Designing a minibinder for a bacterial acetyltransferase

A tyrosine flanked by two cysteines is the only aromatic residue in this site on a putative colanic acid biosynthesis acetyltransferase. Around it lie short strands and loops rich in small and aliphatic residues. The binder is a 91-residue miniprotein.

Target sequence: MSSKACLGPRVNCYCIAPVVLGERVVVSQGVHLCTGSHNYNSITFSLYAKPITIESDAWICSEAFVGPGVSVGEGTVIGARAVVIRSQPRWMVCAGNPARPLKARIHPKAVDSHSGDTQI

Starting binder: GELRFFDDTPPLVSFTDDKGTTTLYSARQLSPRDFVEIARDHERRWRRAGENGTLALNSPNGVRTYSSDQLAAMSDDELAAAFEEFRRLAQ

Backbone model:
Amino acid sequence: MSSKACLGPRVNCYCIAPVVLGERVVVSQGVHLCTGSHNYNSITFSLYAKPITIESDAWICSEAFVGPGVSVGEGTVIGARAVVIRSQPRWMVCAGNPARPLKARIHPKAVDSHSGDTQI
Amino acid sequence: GELRFFDDTPPLVSFTDDKGTTTLYSARQLSPRDFVEIARDHERRWRRAGENGTLALNSPNGVRTYSSDQLAAMSDDELAAAFEEFRRLAQ
Repeated sequence: MSSKACLGPRVNCYCIAPVVLGERVVVSQGVHLCTGSHNYNSITFSLYAKPITIESDAWICSEAFVGPGVSVGEGTVIGARAVVIRSQPRWMVCAGNPARPLKARIHPKAVDSHSGDTQI
Repeated sequence: GELRFFDDTPPLVSFTDDKGTTTLYSARQLSPRDFVEIARDHERRWRRAGENGTLALNSPNGVRTYSSDQLAAMSDDELAAAFEEFRRLAQ
């Protein structure tokens, strides 16, 4: 894994398709990364798998679920116990079941962009 | 900063490119044949991109790493054997 990615205790990775982690990703304790599910629109209820992508600087908080084929955008925070069944945009705070964007995440460097300091 | 593993994290296969992107697979869900195919696919992608990627076999007992050059020097049989030994030791 990336030297800066961190997986907490009891993270469950059901990786029958790949899970892709960017740099500095944090996956907190008890998170479930599930690349497999069943096609409930199929007569046979067949198993399928789709990769998960968690982009750089994203933070998946404790006991969240991330489902097949989901991309979590760069810098996005997924709230504790959220159920992420659709991809989430970058630099947001997302939560709930199903998870959805609630507000923008403030990038640390973006906060320090106010006036008063002009250096070239 | 290093990737951190806890005692209850299952064994993982990881491929990391020069950009720091890591692709994970559950070691328990891979046959040796599938592992070799995946490893050669990653090696080819790195070679096309001019990158020096790293394969890691990760477990609570330790991490074994293989550079792109080491993978290129290993036969498919040698690579499969290394994976089989890793799975046996990580149980």

All structures and outcomes described here come from computation, and none has been measured.

At the start, the binder's N-terminal loop runs along the target's first ten residues. The binder's second strand pairs with the target backbone through T22 and L24, while its Y25 rests on target P18 and its S26 hydrogen-bonds to the backbone of target C13 and C15. Mutations always refer to the binder. Each design is built on and compared with the baseline, the best design so far.

1. T9N is predicted to be beneficial. In the binder's loop, threonine only grazes target G8, whereas asparagine hydrogen-bonds to its backbone. Binder L3 also gains contact with target L7. Glycine offers no side chain to grip, so an amide that can reach its backbone plausibly suits this spot. T9N is carried into the baseline.

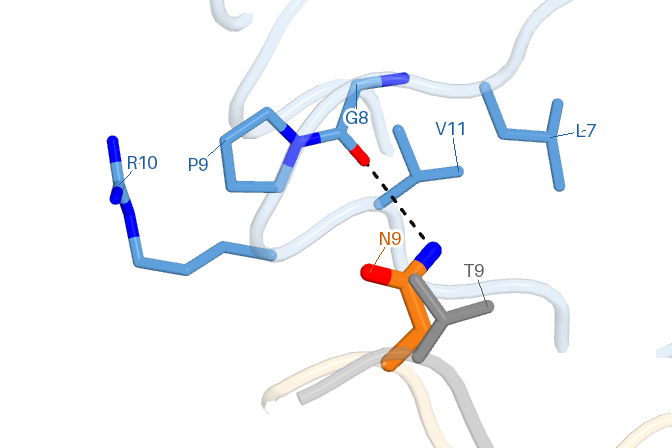
T9N beside target L7 through V11, with the old side chain gray, the new one orange and target residues blue. The close-ups each come from a single predicted structure, whose polar contacts are dashed; the text goes by what most predictions agree on, which may be fewer bonds.

2. E2W is predicted to be neutral. Near the binder's N-terminus, glutamate brushes target K4, and tryptophan merely brushes target S2 and A5. The large ring apparently finds nowhere to settle, and the baseline stands.

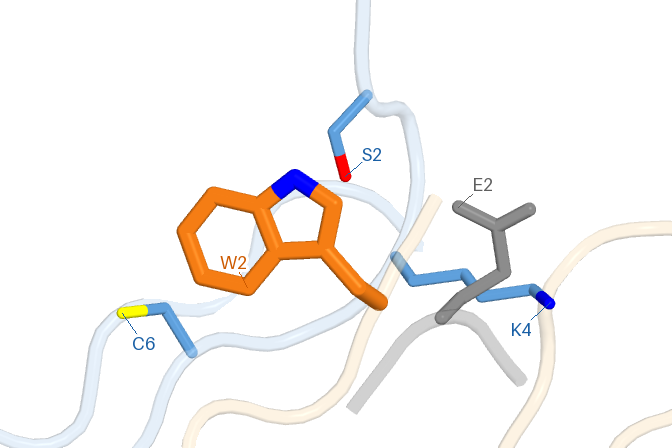
E2W with target S2, K4 and C6.

3. Combining E2W with R4S is again predicted to be neutral. Binder W2 stays peripheral. In the same loop, arginine's contact with target C6 gives way to serine's light touch on target A5, C6 and L7, while binder N9 adds a hydrogen bond to the backbone of target R10. The long arginine side chain seems dispensable here. Neither mutation is kept.

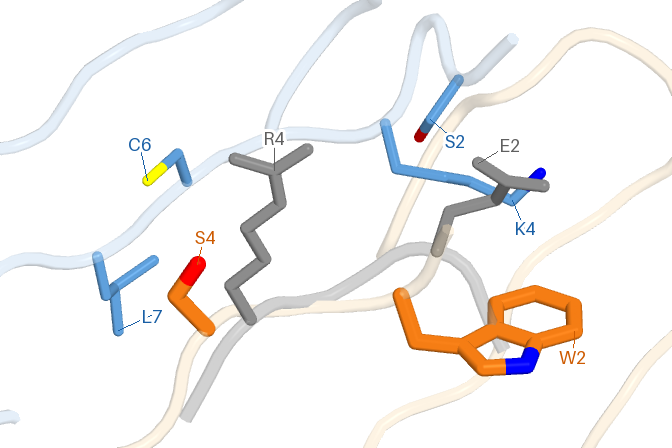
R4S and E2W with target S2, K4, C6 and L7.

4. For T22L with Y25K, the prediction is strongly deleterious. Both lie on the binder's second strand. Leucine keeps threonine's backbone hydrogen bond to target L21 and adds contact with that residue. Lysine, like tyrosine, lies against target P18, and it also hydrogen-bonds to the backbone of target I16. These added contacts do not explain the loss, and this design alone cannot apportion it.

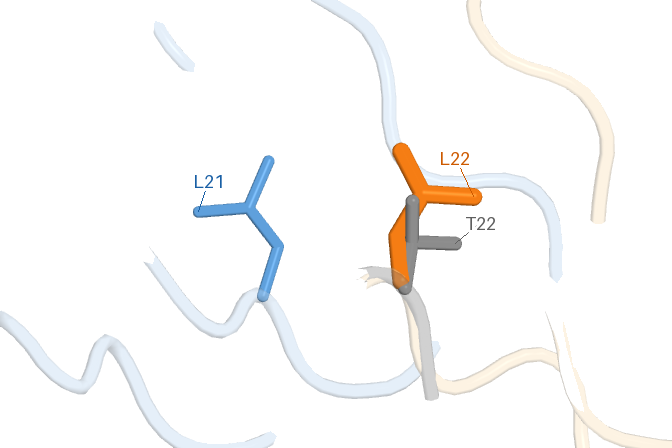
T22L beside target L21.

5. Y25K alone is predicted to be deleterious. Lysine again reaches target P18 and the I16 backbone, but binder L3 loses target L7. An aromatic ring stacks well on proline, and a flexible, charged chain is probably a poor substitute even with an extra hydrogen bond. The milder loss suggests that T22L adds a penalty in design 4.

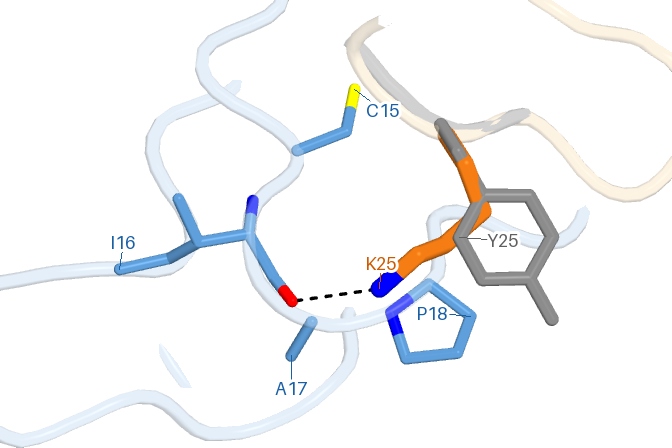
Y25K with target C15, I16, A17 and P18.

6. S26I is predicted to be strongly deleterious. This serine on the second strand touches target C15 and hydrogen-bonds to the backbone of target C13 and C15. Isoleucine leans against both cysteines but makes neither bond, and binder L12 loses its contact with target C13. A bulky hydrocarbon here probably covers backbone groups while denying them a polar partner.

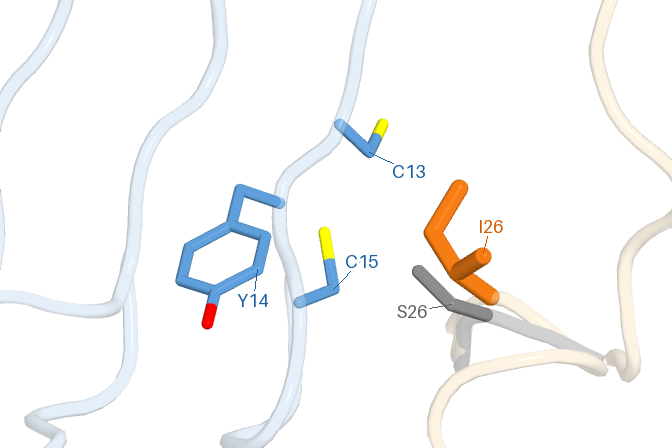
S26I with target C13, Y14 and C15.

7. Y25V is likewise predicted to be deleterious. Valine favors strands, but it gives up tyrosine's contact with target P18 and only skims target C15. Taken with the lysine result, this suggests that the position needs both reach and a broad, flat face.

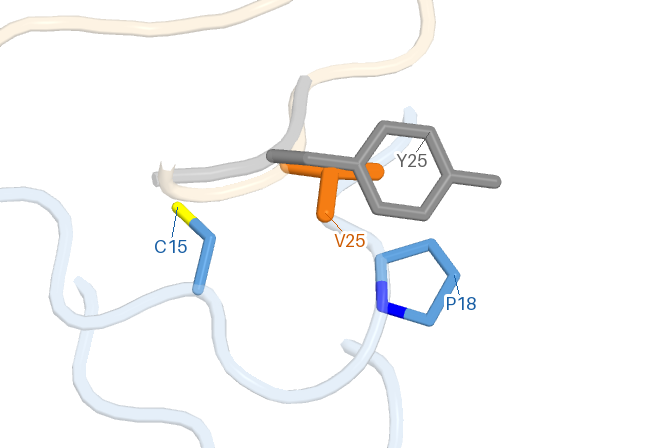
Y25V with target C15 and P18.

8. Together, G20E and S26K are predicted to be deleterious. Binder G20, early in the second strand, only skirts target L21, G22 and E23; glutamate lies against E23, bringing like charges together. Lysine at position 26 touches target C13 and hydrogen-bonds to target N12, but loses serine's bonds to the cysteine backbones. Either change could account for the loss.

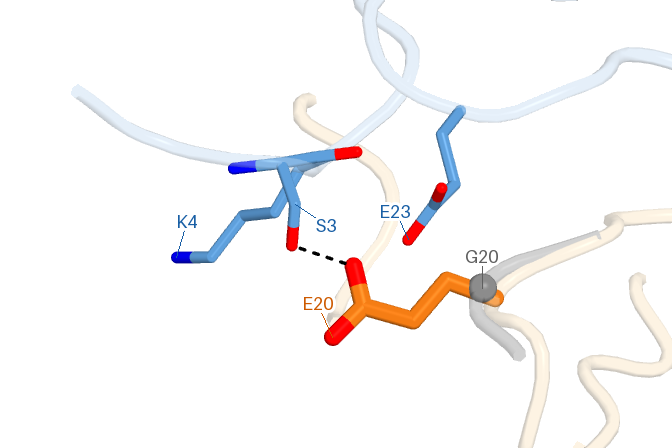
G20E with target S3, K4 and E23.

9. A neutral result is predicted for R4K with D18L. Lysine preserves arginine's positive charge and its contact with target C6. Binder position 18, in a loop, has no lasting contact with the target as either aspartate or leucine. The interface changes little, and the baseline is retained.

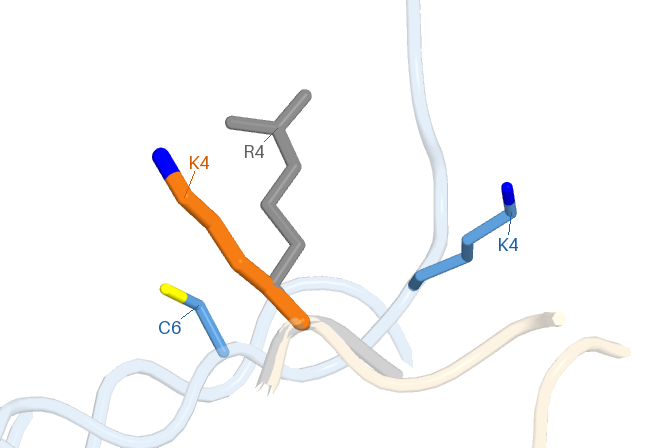
R4K with target K4 and C6.

10. N9F with L24R is predicted to be strongly deleterious. No reliable binding pose emerges, so the new contacts are unknown. Phenylalanine lacks the amide with which binder N9 can bond to the target G8 backbone. Arginine puts a charge where binder L24 lies against target L21 and pairs with the V19 backbone. Both changes are plausible causes.

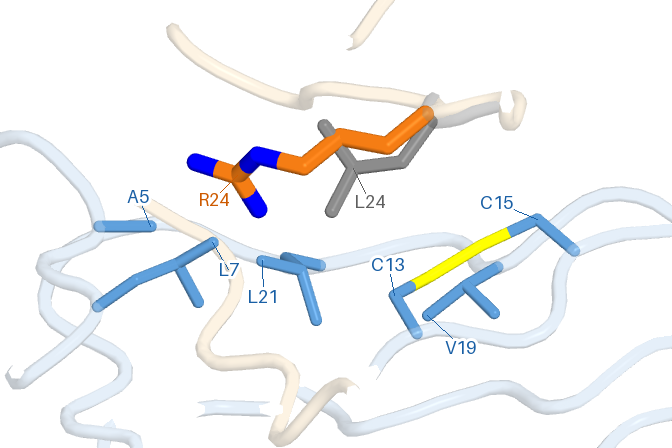
L24R laid onto the earlier design's pose, with target A5, L7, C13, C15, V19 and L21.

11. The pair F6L and D18F is predicted to be deleterious. In the binder's loop, phenylalanine spans target L7, G8 and P9, whereas leucine reaches only G8 and P9. Binder position 18 still makes no sustained contact. The smaller footprint may matter, as may placing an aromatic ring in a loop away from the target, but the two effects cannot be separated.

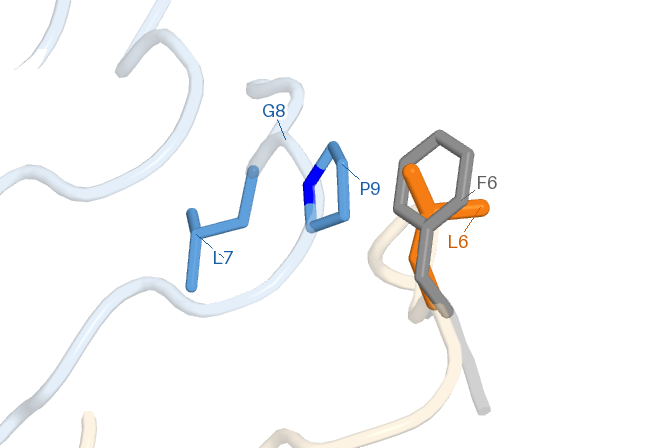
F6L with target L7, G8 and P9.

12. L3Y with T23Y is predicted to be neutral. Tyrosine at loop position 3 keeps leucine's contact with target L7 and adds A5. On the second strand, tyrosine settles against target P18 and V20, which threonine only grazes. Binder P10 gains target V11, but binder S26 loses its hydrogen bond to the C15 backbone. Gains and losses may cancel, and neither mutation is kept.

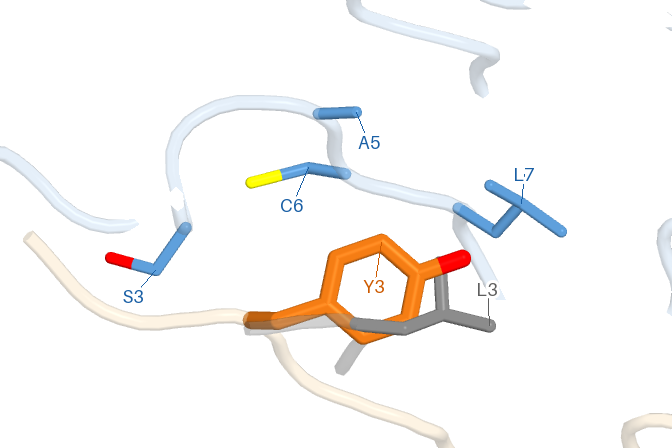
L3Y with target S3, A5, C6 and L7.

13. F6A with T16L is predicted to be beneficial. Alanine keeps only target P9 from phenylalanine's contacts. On the binder's first strand, leucine meets target K4, where threonine has no persistent partner; the hydrocarbon stem of a lysine is a reasonable surface for leucine. Binder R4 gains a backbone-to-backbone hydrogen bond with target L7, and binder N9 bonds to the backbone of target R10. Removing the ring may let the loop sit closer, though neither mutation can be credited alone. Both join T9N in the baseline.

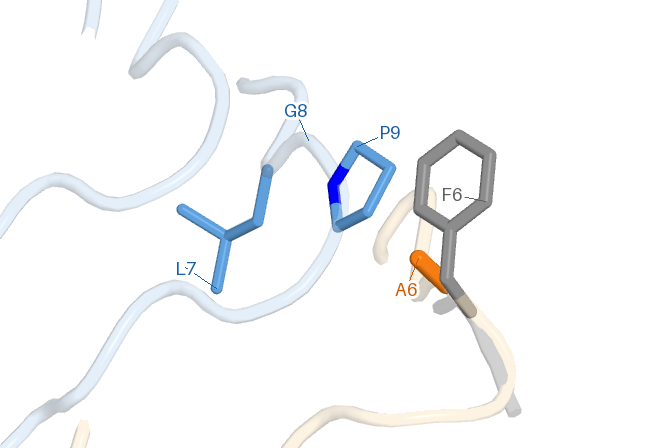
F6A with target L7, G8 and P9.

14. For T22V, the predicted effect is deleterious. Valine nearly matches threonine in shape and keeps the backbone hydrogen bond to target L21, so the contacts offer no explanation. Since leucine also appears unfavorable here, the threonine hydroxyl may be useful, perhaps by keeping this part of the binder's strand solvated.

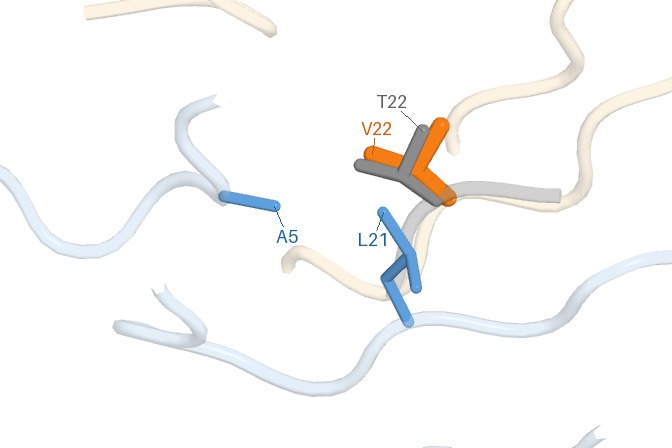
T22V with target A5 and L21.

15. T21R with S26A is predicted to be deleterious. On the second strand, arginine rests on target V20, which threonine only brushes. Alanine still touches target C15, but all of serine's hydrogen bonds to target C13 and C15 disappear, including the one between backbones. Arginine's share is unknown, yet every replacement of binder S26 loses these bonds and fares worse, which points to a need for the hydroxyl.

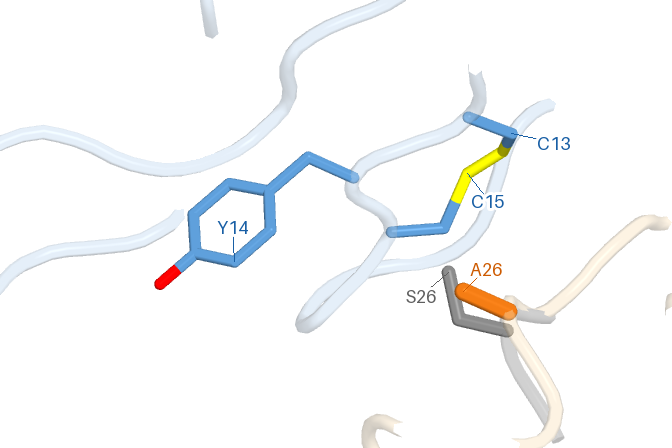
S26A with target C13, Y14 and C15.

16. L16K is predicted to be deleterious. Leucine's contact with target K4 is lost, and the new lysine finds no stable partner, possibly because the two positive charges repel. Farther away, binder S26 loses hydrogen bonds to the backbone of target C13 and C15, suggesting that this first-strand position helps seat the binder as a whole.

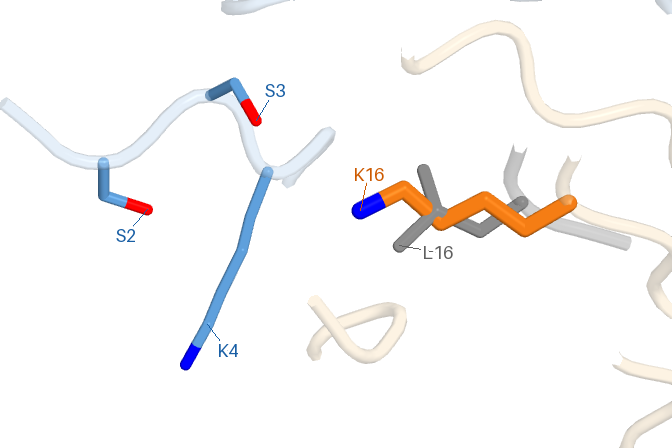
L16K with target S2, S3 and K4.

17. A strongly deleterious effect is predicted for R4P with L24E. The complex cannot be modelled with any certainty. Proline lacks a backbone NH and may disrupt the pairing of binder position 4 with target L7, while glutamate replaces the leucine beside target L21 with a negative charge. Either could unsettle the interface.

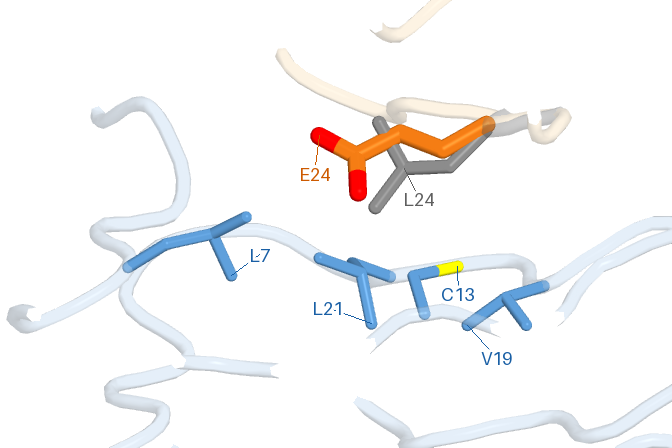
L24E laid onto the earlier design's pose, with target L7, C13, V19 and L21.

18. L24K on its own is predicted to be strongly deleterious. Once more no dependable pose is found, and this time a single mutation is responsible. Binder L24 combines a backbone bond to target V19 with nonpolar contact to target L21. Burying a charge in such surroundings is costly, an inference that also fits the arginine and glutamate designs.

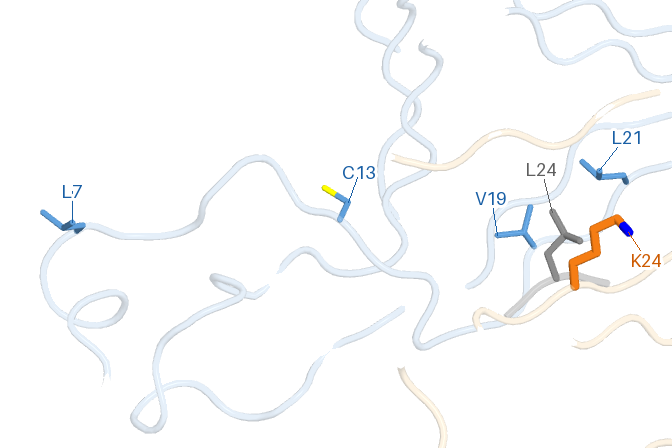
L24K with target L7, C13, V19 and L21.

19. R4V with T23I is predicted to be strongly deleterious. Valine keeps arginine's contacts with target C6 and the L7 backbone, adding contact with target K4 and a backbone bond to A5. Isoleucine lies against target P18 and V20, which threonine touches only lightly. The contacts leave the loss unexplained: a fuller-looking interface need not be a better one.

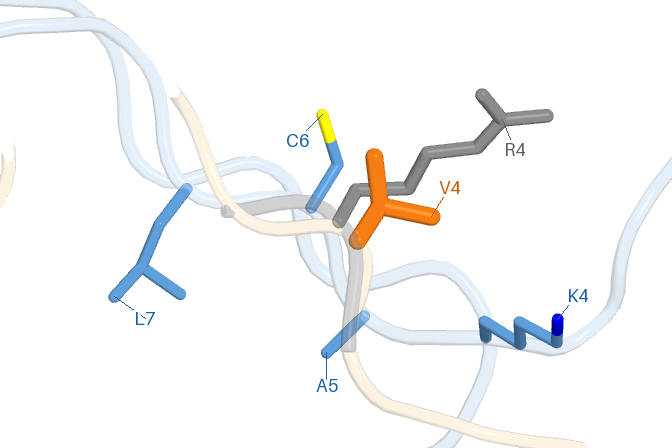
R4V with target K4, A5, C6 and L7.

The best design overall is design 13, which carries F6A, T9N and T16L. It is predicted to bind far better than the starting design, and its interface is modelled with confidence.

Final binder: GELRFADDNPPLVSFLDDKGTTTLYSARQLSPRDFVEIARDHERRWRRAGENGTLALNSPNGVRTYSSDQLAAMSDDELAAAFEEFRRLAQ

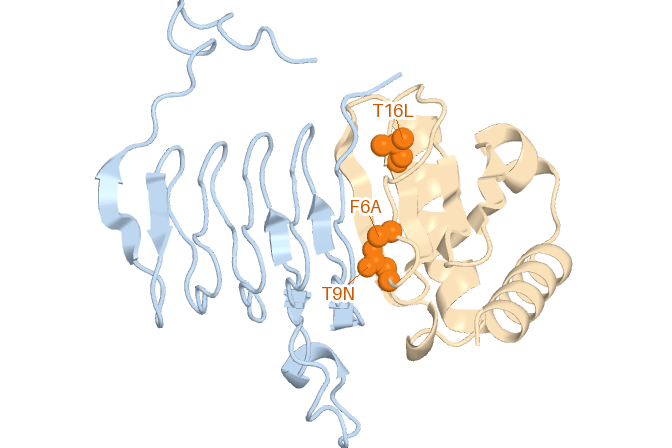
The whole final complex, with the target pale blue, the binder pale orange and side chains that differ from the start shown as orange spheres.

Against this target, the predictions favor a binder that satisfies exposed backbone and places a few well-fitted nonpolar side chains. On the binder's second strand, they favor leucine at 24 against target L21, an aromatic ring at 25 over target P18, a small hydroxyl at 26 for the backbone of target C13 and C15, and threonine at 22. Nearby, binder L12 meets target C13, and binder Q29 meets target Y14 and I16, though neither position is varied here.

In the binder's loop, the predictions favor asparagine at 9, which in the final model bonds to the backbone of target G8, R10 and V11, beside a salt bridge from binder D8 to target R10. Alanine at 6 is favored in combination with leucine at 16, which faces target K4. Binder positions 2 and 3 look tolerant, and position 4 accepts serine or lysine in the combinations tried.

The predictions disfavor a charge at binder position 24, lysine at 16, lysine or valine at 25, aliphatic replacements at 22 and loss of the serine at 26. Extra hydrophobic contact is no reliable gain, especially when it displaces a hydrogen bond to the target's backbone.